Design review of a minibinder against a bacterial plasmid maintenance system killer protein

The target, a plasmid maintenance system killer protein: MPLSALIRNNSLILRILQLYVTFVLSKNKCMNVEFEKEYLVELYEKGKTDDKKHRFQPQIINGYLKCVKALLNASRMEDLYQYRALNYEKLKGDKKGISSLRINDQYRLEFREITNAGNQTVVEICSLVDITNHYK

The starting design, a 79-residue helical minibinder: SMSRREKAERLFKLLRKIGEKNLVTIFSKSKDRESFLRILSKYIAGFSKEDRKLLMDLFRGMAEYLFDMLRRIARIMAQ

Predicted starting complex, target first:
Amino acid sequence: MPLSALIRNNSLILRILQLYVTFVLSKNKCMNVEFEKEYLVELYEKGKTDDKKHRFQPQIINGYLKCVKALLNASRMEDLYQYRALNYEKLKGDKKGISSLRINDQYRLEFREITNAGNQTVVEICSLVDITNHYK
Amino acid sequence: SMSRREKAERLFKLLRKIGEKNLVTIFSKSKDRESFLRILSKYIAGFSKEDRKLLMDLFRGMAEYLFDMLRRIARIMAQ
Repeated sequence: MPLSALIRNNSLILRILQLYVTFVLSKNKCMNVEFEKEYLVELYEKGKTDDKKHRFQPQIINGYLKCVKALLNASRMEDLYQYRALNYEKLKGDKKGISSLRINDQYRLEFREITNAGNQTVVEICSLVDITNHYK
Repeated sequence: SMSRREKAERLFKLLRKIGEKNLVTIFSKSKDRESFLRILSKYIAGFSKEDRKLLMDLFRGMAEYLFDMLRRIARIMAQ
């Protein structure tokens, strides 16, 4: 049977996606990402926001989305250290309890790490707080 | 909050609701992951916030090699 005939199967994309869903959700520990502010959701879903205080340039939005992809793919927070450009760190002082990923020299994605109730060393949720500017 | 099995069952329903022809169209018209996600968002605009997040997370987290394979297959299917 030629490849073109196999590809014309009326459910081929669906079948591949169903296998992917089964693999991803049945055995992998997945980091959950949640959003604390509406503009973060709008950027995630639409690549833009109507919030005038948060109209970032495209390169900042793309950096934010790269940070979210890295969080979604992390099995444990230590995995983030492998991405040296992201400069993952836990903030200190007035921002104790906030973690940071680098978007560029000027902007950071700040988020909370929410641990498993039964094991405080296991982060289950990254709750996105803000895209922050060092000059603020 | 949904268990992992409940998420999988919900995602199967959502993917079937979008449908094979629409998924072929979305993948074949996309030039990269971000364009895919923006096209997808239009097809699922009527879905609940929770359902849209499930779908967005699924495709945003997808490994690049699988995503690229699906785009290649969809382009052949759309010819």

The site centres on a largely hydrophobic helical stretch of the target carrying I13, I16, L17, Y20 and V21, which binder helices 1, 2, 4 and 5 surround. Helix 4 also reaches a neighbouring target surface that includes F35, Y44, E45, L65, K69 and L72. All structures and outcomes here are computed predictions, with no experimental test behind them. Each step mutates the working design, the best so far, and is compared with it.

Step 1 makes I76K in helix 5, where the isoleucine rests against target I7. Predicted binding is about the same, and the working design stays as it is. The lysine finds no lasting partner, which suggests that the contact with target I7 contributes little.

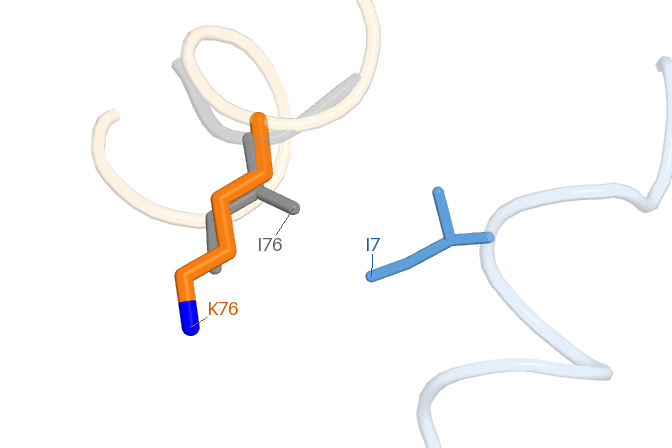
I76K near target I7, with the old side chain in gray, the new one in orange and target residues in blue. In every panel, a dashed line is a polar contact in that particular model; the text goes by what most predictions agree on, which may be fewer bonds.

Step 2 combines V24W and R60D. Binder V24 grazes target I13, while R60 hydrogen-bonds to the backbone of target Y44 and lies against Y44, L65, K69 and L72. The variant is predicted to bind far worse and is dropped. It cannot be placed reliably on the target, so its contacts are unknown. A short, acidic aspartate probably cannot do the arginine's job, but the bulky tryptophan could also be responsible.

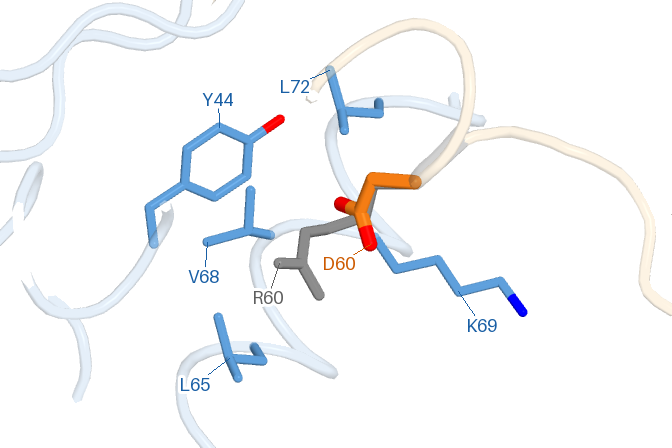
R60D, overlaid on the earlier pose, with target Y44, L65, V68, K69 and L72.

Step 3 brings F27E and L70A. Both original residues touch target I13, and the leucine also meets I16. Predicted binding is far weaker, and neither mutation is kept. The pose is again uncertain, but adding a charge and shortening a side chain plausibly spoil the hydrophobic cover over this target helix.

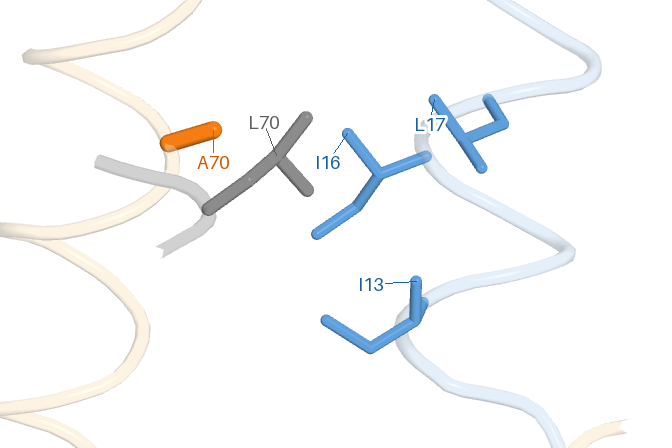
L70A, overlaid on the earlier pose, with target I13, I16 and L17.

Step 4 makes M56V and G61S in helix 4. The methionine sits against target Y44 and E45, and the glycine lightly brushes target Y20, L72 and N73. This pair is predicted to bind more tightly and enters the working design. Valine keeps the same partners, and serine makes only glancing contacts, now including target K69. Binder L58 loses its backbone hydrogen bond to target Y20, R60 its contact with target L72, and E64 its salt bridge to target K69. The contacts do not explain the gain, and neither mutation can be credited alone.

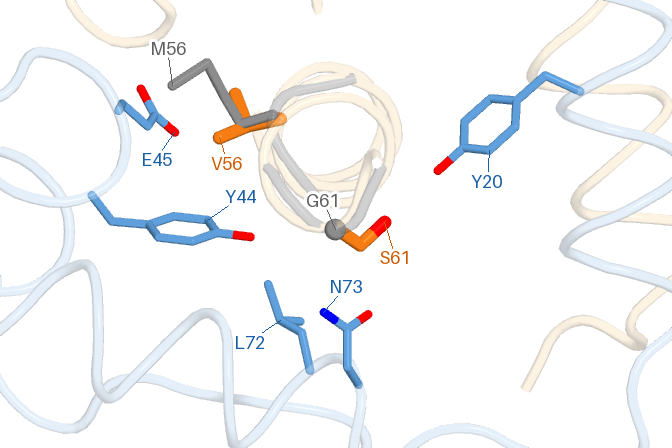
M56V and G61S with target Y20, Y44, E45, L72 and N73.

Step 5 tries E20L in helix 2. The glutamate lies along target N10 to I13 and hydrogen-bonds to the backbone of L12, I13 and L14. Predicted binding weakens, so glutamate stays. Leucine touches target S11 and L14 but makes none of those bonds. The carboxylate probably caps the start of the target helix, where exposed backbone NH groups need an acceptor.

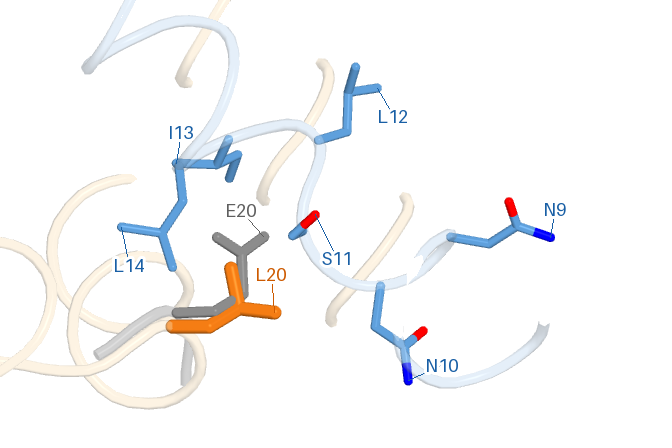
E20L beside target residues N9 to L14.

Step 6 pairs F12R with E20D. The phenylalanine leans on target Q18 and V21, and the glutamate makes the backbone bonds just described. Predicted binding is essentially unchanged, and the pair is not adopted. Arginine keeps both partners and adds hydrogen bonds to target Q18 and T22, while aspartate still bonds to the backbone of target I13 and L14. The shorter acid seems to preserve much of the cap, though opposing effects could be cancelling.

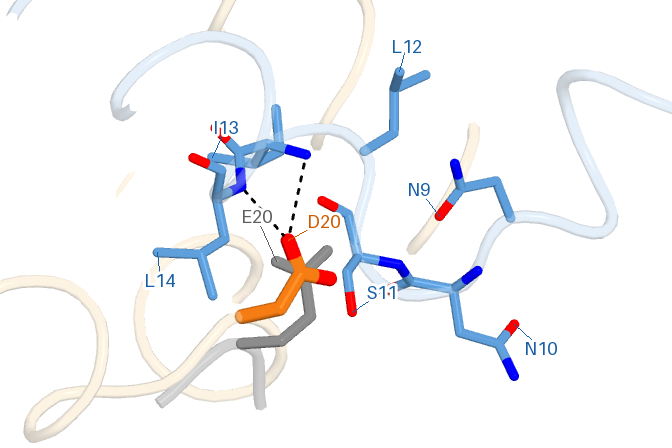
E20D beside target residues N9 to L14.

Step 7 introduces L58Y, at a helix 4 leucine nestled against target Y20 and V21. The variant is predicted to bind worse and is set aside. Tyrosine retains those contacts and also reaches target L17, hydrogen-bonding to its backbone. The contacts give no clear reason for the loss, although a larger, more polar ring may fit this hydrophobic spot less comfortably.

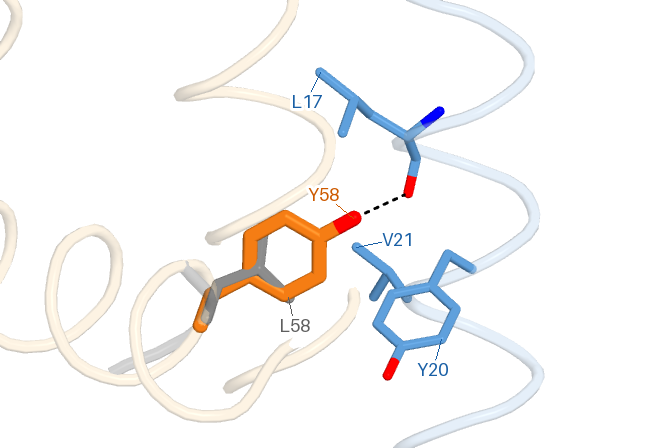
L58Y with target L17, Y20 and V21.

Step 8 makes F12K, replacing the helix 1 ring that contacts target Q18 and V21. Predicted binding is stronger, and F12K joins M56V and G61S in the working design. Lysine keeps both contacts and hydrogen-bonds to target T22, while binder L70 gains contact with target L17. A long aliphatic chain with a polar tip likely suits this partly polar surface. Arginine also reaches T22 in step 6 without a net gain, but E20D clouds that comparison.

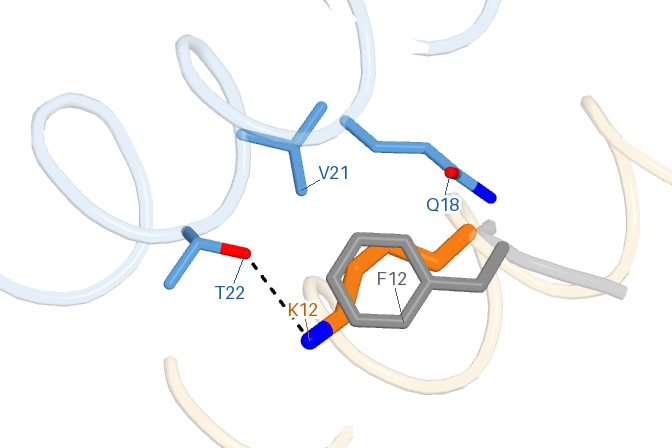
F12K with target Q18, V21 and T22.

Step 9 combines R4E and R52S. In the working design, R4 lies against target K29 and R52 forms a salt bridge with target E45. The result is predicted to bind much more weakly, so both arginines remain. Glutamate only skims target L25, serine has no stable partner, and the binder shifts, losing the bond from its K53 to the target V33 backbone and the contact of its V56 with target Y44. The missing salt bridge is a plausible cause, but cannot be separated from the charge reversal.

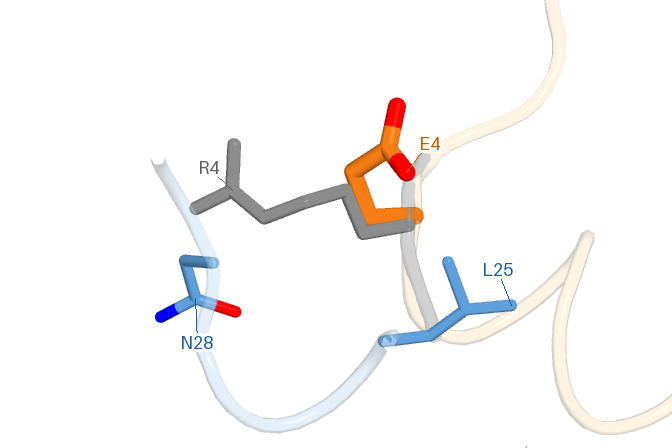
R4E with target L25 and N28, the earlier binder overlaid on the new pose.

Step 10 makes K7W, at a helix 1 lysine that now only brushes target N32. Predicted binding is far weaker, and the mutation is discarded. Tryptophan settles against target L25, while binder R4 leaves target K29 and bonds to the L25 backbone. These modest changes hardly explain so large a loss; the ring may disturb how the helix sits.

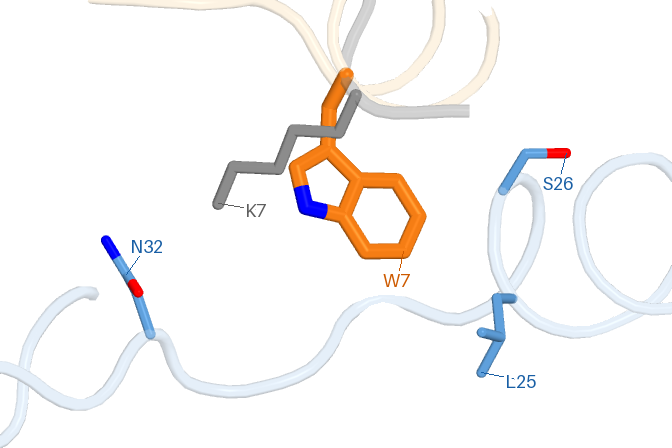
K7W with target L25, S26 and N32.

Step 11 tries S61H, where the serine now rests on target L72. This variant is predicted to bind much worse, and serine stays. Histidine reaches target C30 and hydrogen-bonds to N73, but binder D57 loses its backbone bond to target Y44, and binder L70 parts from target L17. Since glycine and serine are both accommodated, the likely problem is size.

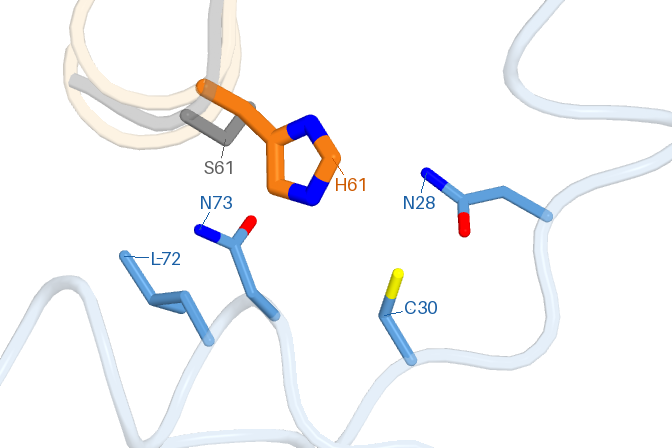
S61H with target N28, C30, L72 and N73.

Step 12 makes F59M and R60K. The phenylalanine touches target L17, while the arginine bonds to the target Y44 backbone and lies along Y44 and L65. Predicted binding becomes much weaker, and neither is retained. Methionine still meets L17, but lysine holds no consistent contact. This suggests that positive charge alone cannot replace arginine's broad guanidinium group, though F59M may share the blame.

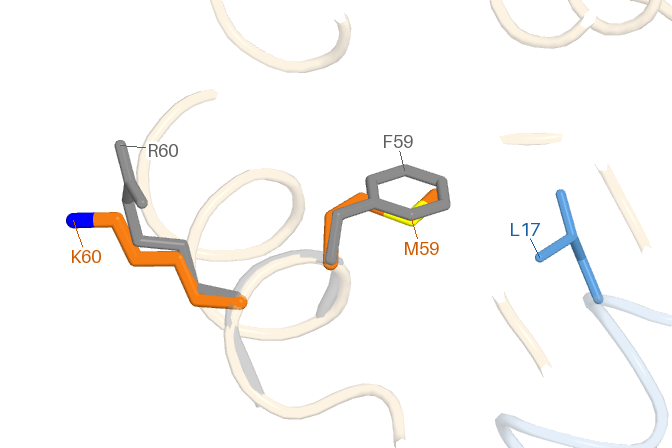
F59M and R60K with target L17, the earlier binder overlaid on the new pose.

Step 13 pairs K17E with E64Q. Binder K17 has no regular target partner, and E64 only just reaches target K69. The pair is predicted to bind far more weakly and is left behind. Neither new residue engages the target, so direct contacts explain little. Longer-range electrostatics or the binder's own stability may be involved.

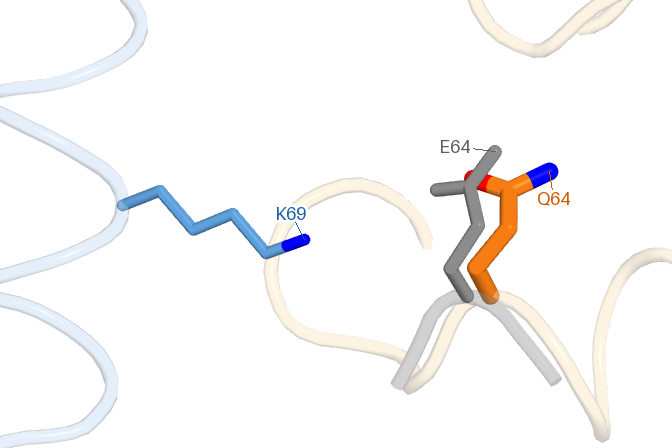
E64Q near target K69.

Step 14 combines E34K and V56F. The glutamate grazes target G47 and L65, and the valine sits against target Y44 and E45. Predicted binding is weaker, leaving the working design unchanged. Lysine brushes target N62, while phenylalanine keeps the valine's partners and adds a backbone hydrogen bond to Y44. Binder I73 loses contact with target L12. Extra bulk or the reversed charge could be responsible; the contacts do not settle which.

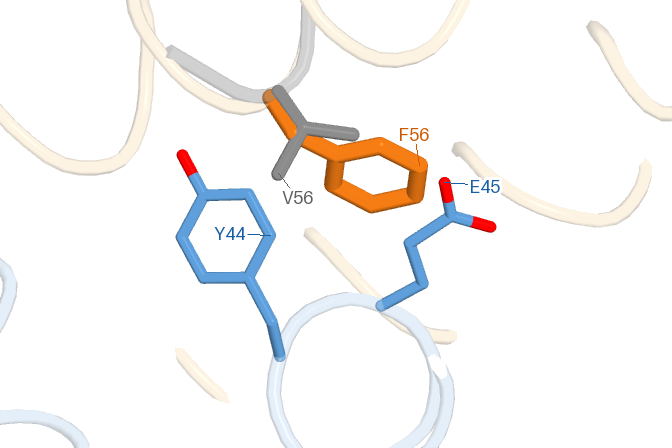
V56F with target Y44 and E45.

Step 15 brings R4S and R60F, replacing the arginine beside target K29 and the one engaging target Y44 and L65. The variant is predicted to bind far worse and is not kept. Serine only skims target L25, S26 and N28, and phenylalanine finds no steady contact. Its ring cannot donate a hydrogen bond to the Y44 backbone, which probably matters, although R4S may contribute.

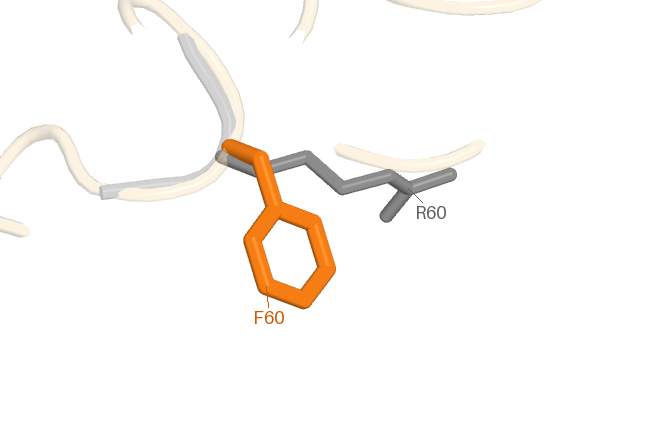
R60F, the earlier binder overlaid on the new pose, with no target residue near enough to draw.

Step 16 makes K53L and F59Q. The lysine hydrogen-bonds to target N32 and the V33 backbone and rests on F35, while the phenylalanine covers target L17. Predicted binding is much weaker, so both originals stay. Leucine turns to target V41 and Y44, glutamine loses hold of L17, and binder L58 separates from target V21. A new salt bridge from binder K49 to target E38 apparently cannot make up for the lost polar anchor and hydrophobic contacts.

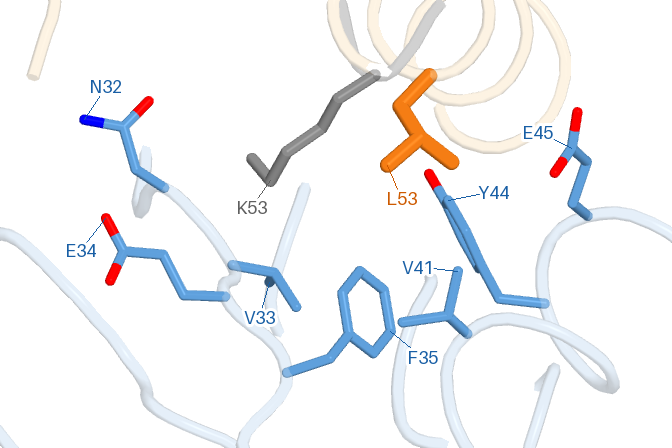
K53L with target N32 to F35, V41, Y44 and E45.

The best design overall comes from step 8, carries F12K, M56V and G61S, and is predicted to bind far more tightly than the start, with a confidently modelled interface: SMSRREKAERLKKLLRKIGEKNLVTIFSKSKDRESFLRILSKYIAGFSKEDRKLLVDLFRSMAEYLFDMLRRIARIMAQ

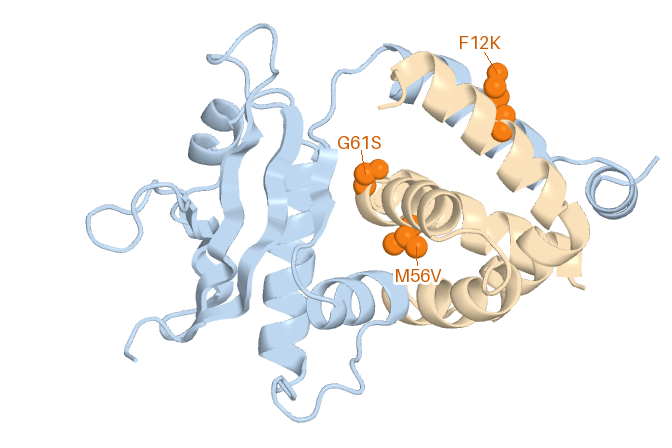
The final complex, with the target in pale blue, the binder in pale orange and the F12K, M56V and G61S side chains as orange spheres.

The predictions favor a binder that covers target I13, I16, L17, Y20 and V21 with hydrophobic side chains, here including binder F27, L58, F59 and L70. Around that core they favor polar anchors: an acid at binder position 20 for the start of the target helix, lysine at 12 for target T22, arginine at 52 for target E45, lysine at 53 for the target strand at N32 and V33, and arginine at 60, alongside D57, for target Y44. Valine at 56 and serine at 61 are favored as a pair. Support for binder positions 27, 52, 53, 59, 60 and 70 comes from contacts and paired mutations, and for 57 from contacts alone.

The predictions argue against large rings at binder positions 7, 58 and 61, a hydrophobic replacement for the acid at 20, and polar substitutions in the hydrophobic core. Charge reversals deserve caution even at the edges, and added contacts alone are a poor guide to stronger predicted binding.